The nanobody in this run covers a patch of helices, strand and connecting loops on the SCP2 sterol-binding domain-containing protein of Peribacillus tepidiphilus. All structures and changes in binding described here are predictions, with nothing measured.

Target sequence: MSELLKQFIKECNKRNHISLLLPEKGMYVKILIGESQYGFFISKEAITLELSEESHTIVQIECNLQTATAWLSGKMKLQELINQKTMKVKGSFRDVLRLESIVMLAKPY

Starting nanobody: QVQLQESGGGLVQAGGSLRLSCAASGRTSSISDMGWFRQAPGKEREFVAAIEISSGDTNYADSVKGRFTISRDNAKNTVYLQMNSLKPEDTAVYYCAADEYDAGGYMSLYWGQGTQVTVSS

In silico complex, binder last:
Amino acid sequence: MSELLKQFIKECNKRNHISLLLPEKGMYVKILIGESQYGFFISKEAITLELSEESHTIVQIECNLQTATAWLSGKMKLQELINQKTMKVKGSFRDVLRLESIVMLAKPY
Amino acid sequence: QVQLQESGGGLVQAGGSLRLSCAASGRTSSISDMGWFRQAPGKEREFVAAIEISSGDTNYADSVKGRFTISRDNAKNTVYLQMNSLKPEDTAVYYCAADEYDAGGYMSLYWGQGTQVTVSS
């Protein structure tokens, strides 16, 4: 999981046009896989790995490793995984769909 | 389960107004939020406005604050987007969206087919 996130962050930071989608205050995303917790912070400056607990979680995602891989690699959209019930998501409507757009723009295509 | 139908799009001159409607049908009783997104040609879909159905709480993109107003009619399962002081950059396909959460905390998302809004200079 950590290597998957590092690769995703690396691809996101290569893409200058993603800045148009980023909120001014930034977006913290928490990902729960079994007992493991991962996170990253999205801001206009950069996308950075976040490893500590944080009370300002904007979007929380719970899934298994295969689901997280399909999502972050761009094989499946966030809304497909939500509707299939393979991913639990908590967050505002606005932030969840903004996150989907960011992930889709990070793909190498 | 939930179907969304937009209406009210069209061609309007800059400075003008339009009112969009989105009617929800089907299993509407657990809808938590409804809102509007838009997509201009060659751009990603972006957030415009949302309303929480039970409380009436609203949220707007910065680019539309003060010009657009989202409202609801819960008896008709319908939300409206009043768009005033329209600019050419507001030209897009406008999509209605809805979410719901189940007892386990799972989100479901629904989309309408979209309605074209064109603002001419």

Numbering is sequential along each chain and follows no antibody scheme. The starting nanobody meets the target through CDR3, CDR2 and part of its framework, with several side chains gathered around target Phe93. Each round edits the parent, meaning the best design so far. Edited residues always belong to the nanobody, and the residues they contact belong to the target.

## Round 1

The edits, all in CDR3, are Ala98 to Phe, Tyr106 to Glu and Met107 to Phe. Ala98 grazes target Phe93, Tyr106 rests on Met87 and Lys88, and Met107 lies against Ile82 and Val96. Once these are introduced, the nanobody becomes a far weaker predicted binder. No reliable pose emerges. Two added rings may crowd the interface, but no edit can be singled out.

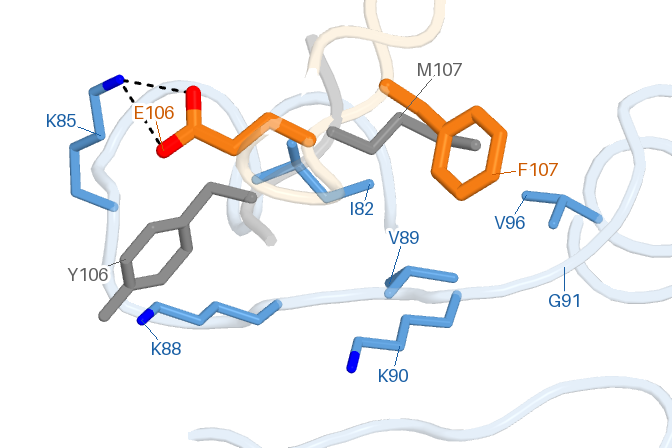
Met107 to Phe and Tyr106 to Glu near target Ile82, Lys88 and Val96, with old side chains gray, new ones orange and target residues blue. Only one of the repeated predictions is pictured each time, with dashes for its possible hydrogen bonds; the description keeps to bonds found in a majority of the models.

## Round 2

Consider Ala50 to Val in CDR2, with Asp99 to Gln and Ser108 to Lys in CDR3. Ala50 and Asp99 touch target Phe93, while Ser108 skims Ile82, Asn83 and Lys85. The set worsens predicted binding and leaves the pose uncertain. Repulsion between the new lysine and target Lys85 is one possible cause.

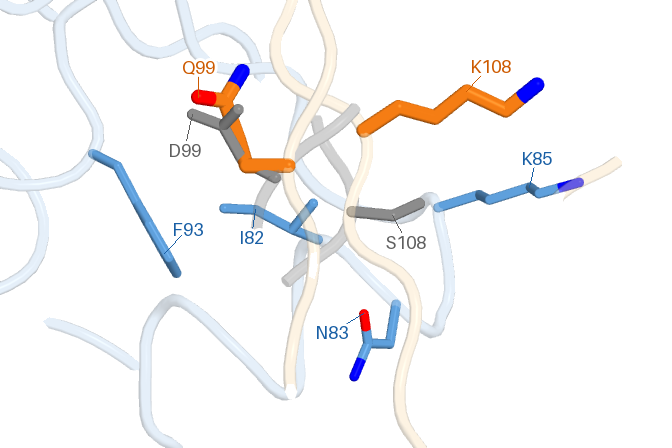
Asp99 to Gln and Ser108 to Lys, with target Phe93 and Lys85.

## Round 3

Asp99 to Glu and Ser108 to Asp come with Tyr101 to Lys, which replaces a CDR3 residue hydrogen bonded to the backbone of target Gly91. Swapped into the parent, they leave predicted binding about the same, and are not kept. Glu99 still touches Phe93, Asp108 forms a salt bridge with Lys85, and Lys101 loses the hydrogen bond. Gain and loss may cancel.

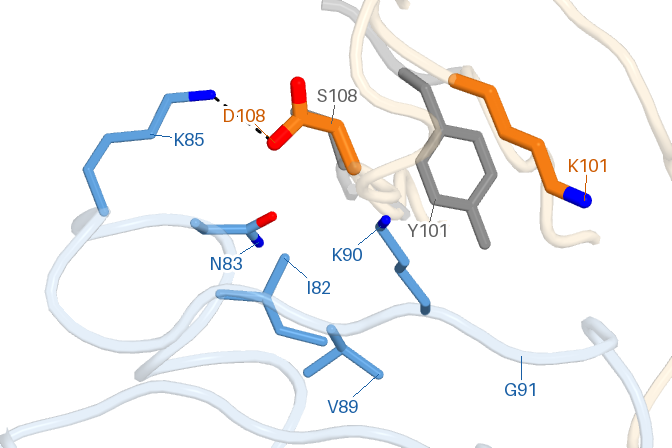
Ser108 to Asp and Tyr101 to Lys, with target Lys85 and Gly91.

## Round 4

This variant carries Met34 to Val in CDR1 and Leu109 to Ser in CDR3. Met34 brushes target Phe93; Leu109 sits against Gln79 and Phe93, and its backbone bonds to Asn83. Predicted binding is far weaker than the parent's, with no dependable pose. Serine may be too small to fill the space leucine leaves.

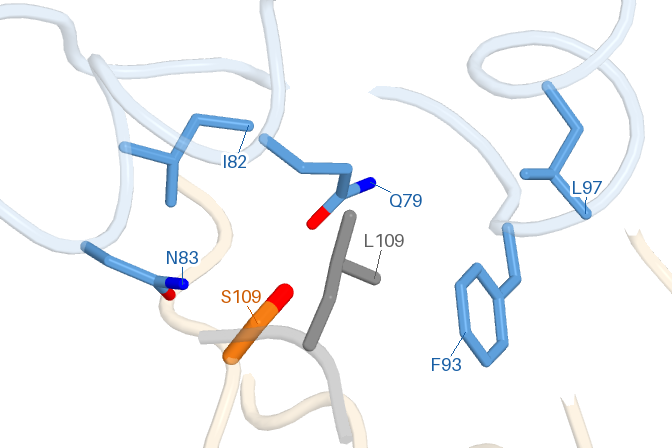
Leu109 to Ser, with target Gln79, Asn83 and Phe93.

## Round 5

Ala50 to Pro, Tyr101 to Trp and Tyr106 to Phe alter contacts with target Phe93, Gly91 and the Met87–Lys88 stretch, respectively. Their predicted effect is strongly detrimental, and the complex cannot be placed with confidence. Both tyrosine hydroxyls disappear, and proline may distort the nanobody strand it enters.

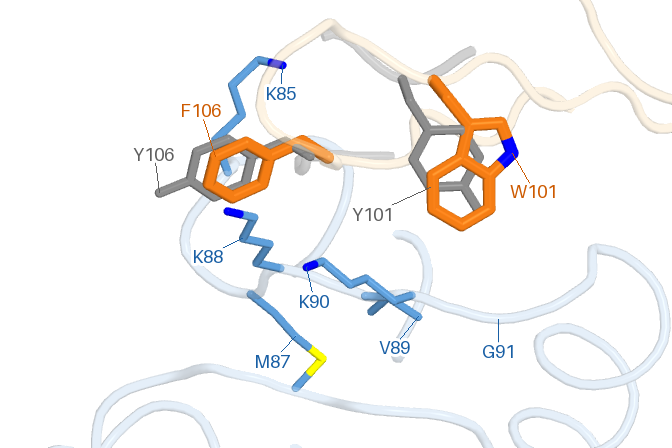
Tyr106 to Phe and Tyr101 to Trp, with target Met87, Lys88 and Gly91.

## Round 6

Tyr101 to Lys and Met107 to Lys replace the residues touching target Gly91 and the Ile82–Val96 pair. Once they are introduced, the nanobody is expected to bind more weakly, and its pose is unresolved. Since Lys101 is tolerated in round 3, suspicion falls on Lys107, which would bring a charge to a hydrophobic spot.

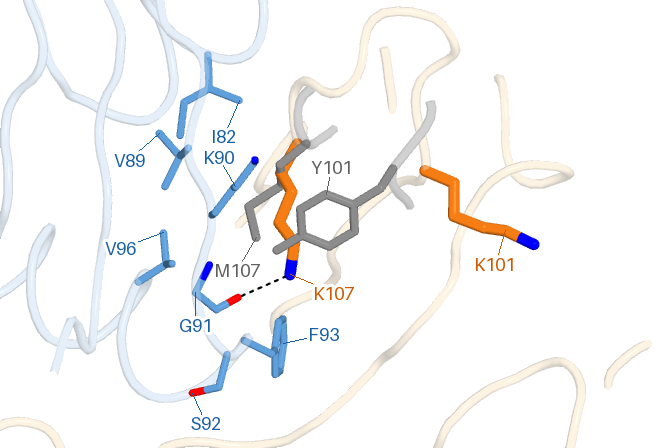
Met107 to Lys and Tyr101 to Lys, with target Ile82, Gly91 and Val96.

## Round 7

Consider Asn59 to Asp, at a CDR2 residue hydrogen bonded to target Arg94, and Asp99 to Ser, against Phe93. The pair improves predicted binding and gives the new parent. Asp59 forms a salt bridge with Arg94, Ser99 keeps the Phe93 contact, and nanobody Tyr101 gains a bond to the Phe93 backbone. Either the charge pairing or the removal of an acid beside the aromatic ring could be responsible.

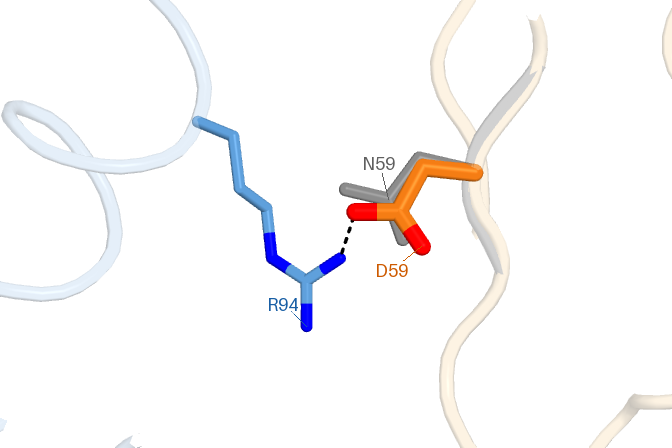
Asn59 to Asp beside target Arg94, with the old binder laid onto the new pose.

## Round 8

Asp33 to His in CDR1 and Ser99 to Tyr both replace residues touching target Phe93. Swapped into the parent, they severely impair predicted binding, and no trustworthy pose remains. Two larger side chains may not fit among the existing neighbors.

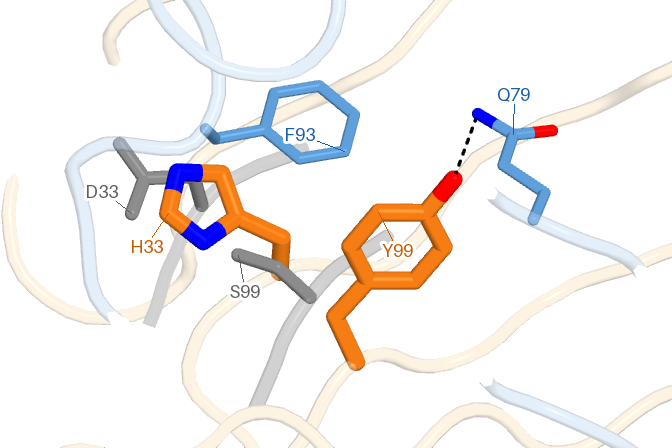
Ser99 to Tyr and Asp33 to His, with target Gln79 and Phe93.

## Round 9

Here Asp33 to His, by target Phe93, is paired with Leu109 to Asn. In this parent Leu109 contacts Gln79, Ile82, Phe93 and Leu97. The variant's computed binding is far weaker, without a settled pose. Shrinking the leucine may leave hydrophobic surface uncovered.

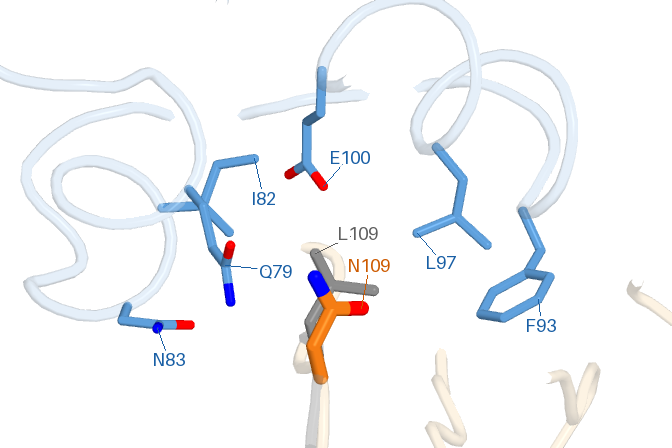
Leu109 to Asn, with target Gln79, Ile82, Phe93 and Leu97.

## Round 10

Asp33 to His, Ser99 to Tyr and Leu109 to Asn now come together, replacing three residues that touch target Phe93. Their predicted effect is favorable, and this design becomes the parent.

His33 and Tyr99 lie against Phe93, and Tyr99 also hydrogen bonds to Gln79. Asn109 bonds to the side chains and backbones of Gln79 and Asn83. The framework contacts shift too: nanobody Glu44 trades target Leu105 for a salt bridge with Lys77, Phe47 moves from Arg94 to Leu97, and Phe37 leaves Phe93.

The comparison with rounds 8 and 9 suggests that Tyr99 and Asn109 depend on each other. Tyrosine may need the room leucine vacates, while covering Phe93 in its place and leaving asparagine to make polar contacts.

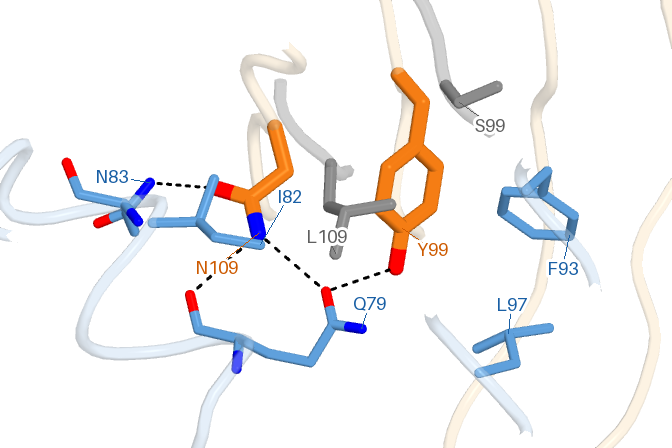
Leu109 to Asn and Ser99 to Tyr, with target Gln79, Asn83 and Phe93.

## Round 11

The CDR3 edits are Gly104 to Asp, whose backbone bonds to target Lys90, and Asn109 to Phe, at the Gln79–Asn83 network. Once they are introduced, the nanobody becomes a much weaker modelled binder. Asp104 keeps the backbone bond. Phe109 rests on Gln79 and Ile82 but makes none of asparagine's hydrogen bonds, the likeliest cost. Nanobody Tyr99 also stops leaning on Gln79, and Met107 loses Phe93.

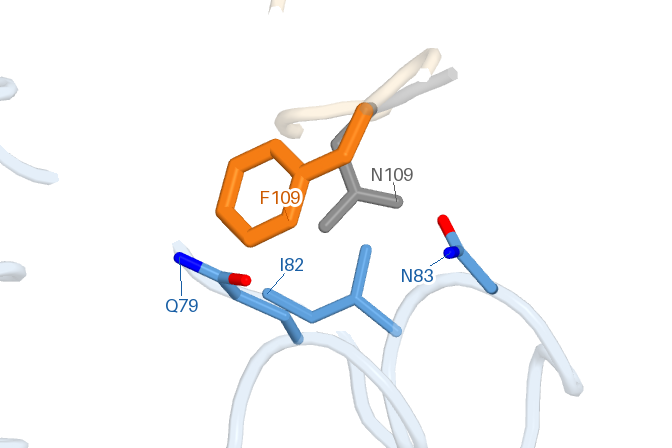
Asn109 to Phe, with target Gln79, Ile82 and Asn83.

## Round 12

Consider Tyr99 to Lys and Asn109 to Gln, at the residues contacting target Gln79, Asn83 and Phe93. Together they greatly worsen predicted binding and yield no credible pose. Lysine offers Phe93 no ring, and glutamine may be too long to reproduce asparagine's bonds.

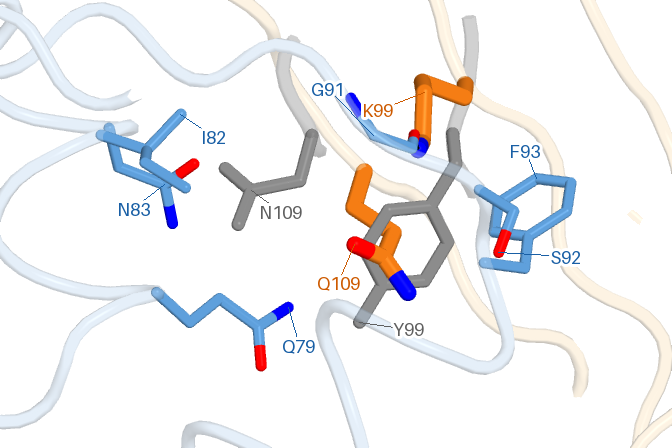
Asn109 to Gln and Tyr99 to Lys, with target Gln79, Asn83 and Phe93.

## Round 13

The edits are His33 to Ala, Thr58 to Glu in CDR2 and Tyr101 to Leu. His33 touches target Phe93, Thr58 grazes Arg94, and Tyr101 bonds to the Gly91 and Phe93 backbones. Swapped into the parent, they impair predicted binding. Ala33 still reaches Phe93, Glu58 stays peripheral, and Leu101 makes neither bond. That loss plausibly outweighs a new salt bridge from nanobody Asp57 to target Arg94.

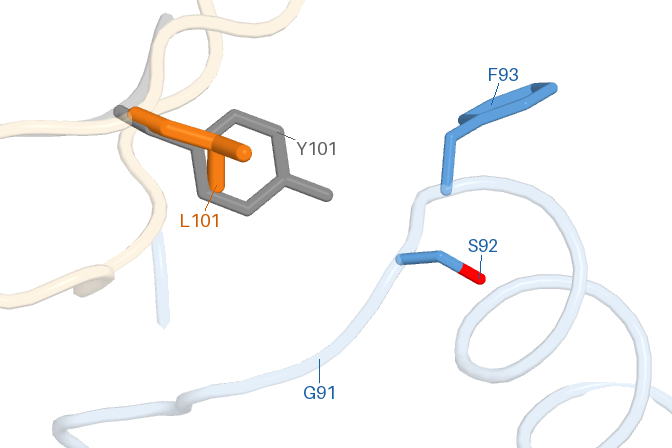
Tyr101 to Leu, with target Gly91, Ser92 and Phe93.

## Round 14

This variant combines Asp59 to Gln, Gly105 to Tyr and Asn109 to Phe. Asp59 pairs with target Arg94, Gly105 in CDR3 skims Val89 to Gly91, and Asn109 bonds to Gln79 and Asn83. Predicted binding falls far below the parent's, with no convincing pose. Phe109 again cannot supply the side-chain bonds, and replacing glycine may strain the loop.

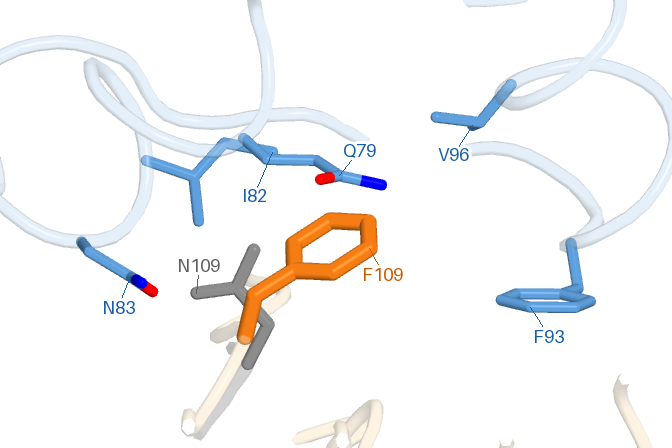
Asn109 to Phe, with target Gln79, Asn83 and Phe93.

## Round 15

Asp59 to Asn changes the partner of target Arg94, and Ala103 to Ser changes a CDR3 residue with no lasting contact. The predicted effect is about neutral, so the parent stays. Asn59 only brushes Arg94, and Ser103 remains off the interface. The salt bridge appears dispensable in this parent.

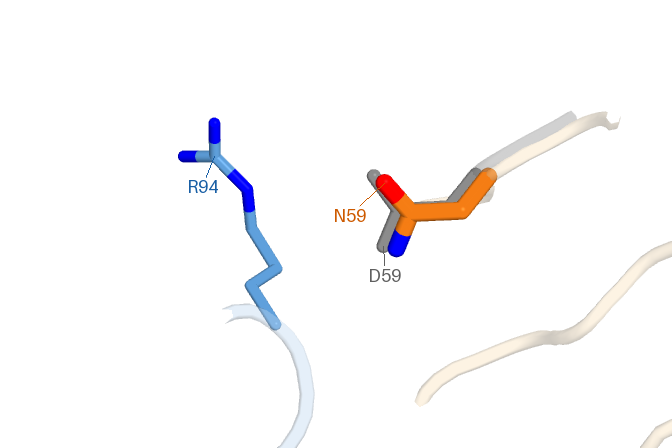
Asp59 to Asn, with target Arg94.

## Round 16

The edits are Asp57 to Leu, Asp59 to Ser and Tyr106 to Asp. Asp57 in CDR2 has no stable contact, and Asp59 pairs with target Arg94. Tyr106 bonds to Glu62 and lies along Lys88, Val89 and Lys90. Once these are introduced, the nanobody is expected to bind far more weakly, in no definite pose. Asp106 would give up the ring's broad contact and could repel Glu62.

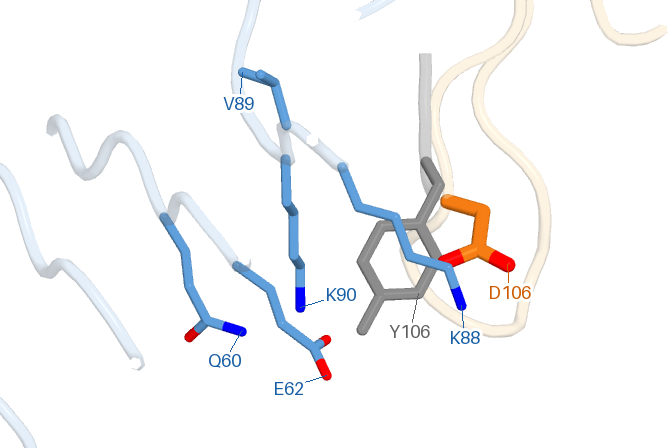
Tyr106 to Asp, with target Glu62, Lys88, Val89 and Lys90.

## Round 17

Consider Gly104 to Tyr, Tyr106 to His and Ser108 to Asp. Gly104 bonds to target Lys90, Tyr106 spans Glu62 and Lys88 to Lys90, and Ser108 grazes Ile82 and Lys85. The set sharply worsens predicted binding and leaves no reliable pose. Asp108 is tolerated in round 3, in an earlier parent, so disruption at nanobody positions 104 and 106 seems likelier.

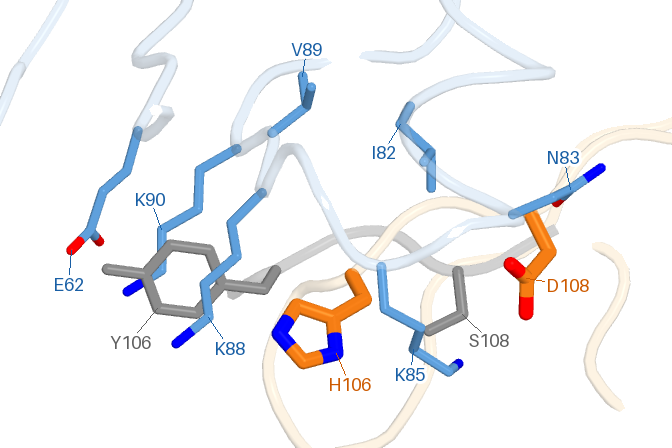
Tyr106 to His and Ser108 to Asp, with target Glu62, Lys85 and Lys88.

## Round 18

Met34 to Val, Asp59 to Asn and Glu100 to Thr in CDR3 come together. Only Asp59 has a steady contact, with target Arg94. Swapped into the parent, they boost predicted binding, and all three are carried forward.

Asn59 gives up the salt bridge, and Val34 and Thr100 make no lasting contact. Nanobody Glu44 loses a salt bridge with target Lys107, and Asn109 loses its bond to the Gln79 side chain. The contacts do not explain the gain. Given round 15, an indirect effect of Val34 or Thr100 is plausible.

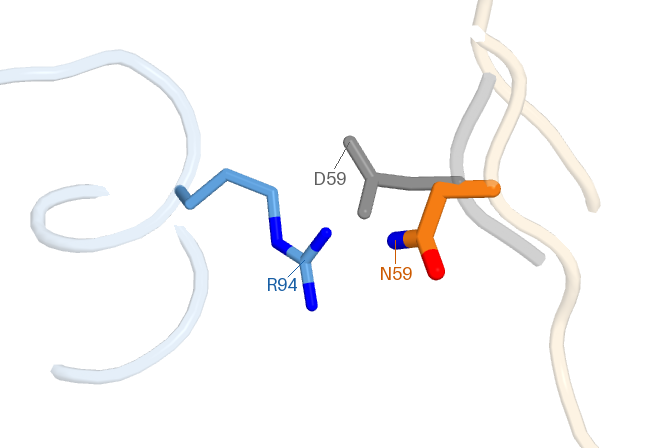
Asp59 to Asn beside target Arg94.

## Round 19

This variant carries Tyr101 to His and Ser108 to Thr. Tyr101 bonds to the target backbone at Gly91 and Phe93, while Ser108 skims Ile82 and Lys85. Predicted binding is weaker than the parent's. Thr108 stays marginal, and nanobody Glu44 regains target Lys107. His101 keeps only the Gly91 bond, perhaps because it is too short to make both.

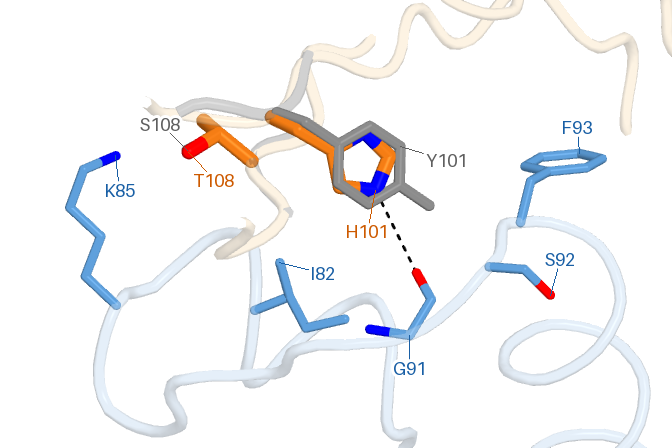
Tyr101 to His and Ser108 to Thr, with target Gly91, Phe93 and Lys85.

## The resulting design

The best design comes from round 18, with a confidently modelled interface and far better predicted binding than the start. It carries Asp33 to His, Met34 to Val, Asp99 to Tyr, Glu100 to Thr and Leu109 to Asn.

Final nanobody: QVQLQESGGGLVQAGGSLRLSCAASGRTSSISHVGWFRQAPGKEREFVAAIEISSGDTNYADSVKGRFTISRDNAKNTVYLQMNSLKPEDTAVYYCAAYTYDAGGYMSNYWGQGTQVTVSS

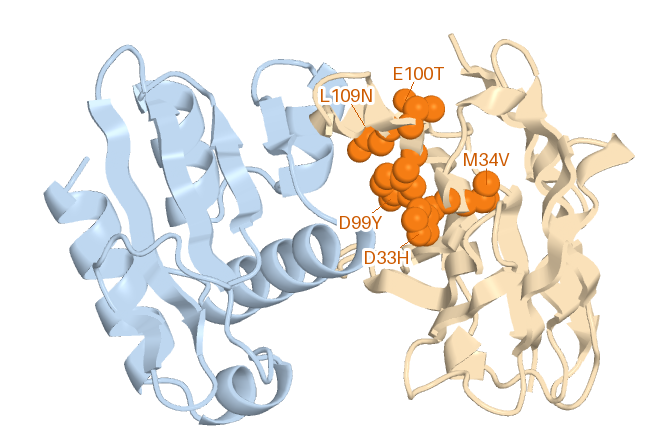
The whole final complex, with the target pale blue, the binder pale orange and side chains that differ from the start as orange spheres.

## What the target wants

The predictions favor surrounding target Phe93 with rings and nonpolar side chains, here nanobody His33, Ala50, Tyr99 and Met107. Target Gln79 and Asn83 suit a short hydrogen-bonding residue, Asn109, provided Tyr99 accompanies it. Nanobody Tyr101 bonds to the target's Gly91 and Phe93 backbones, and Tyr106 covers Lys88 to Lys90 while bonding to Glu62. No variant replacing either tyrosine improves predicted binding. In the framework, Phe37 and Phe47 cover target Leu97, while Glu44 and Arg45 pair with target Lys77 and Glu100.

The predictions give little reason to chase salt bridges to target Arg94 or Lys85. They disfavor designs with bulky residues at nanobody positions 104 and 105, an acid at 106, lysine at 107 or phenylalanine at 109, although each is tested only alongside other edits. Above all, they favor choosing nanobody positions 99 and 109 together.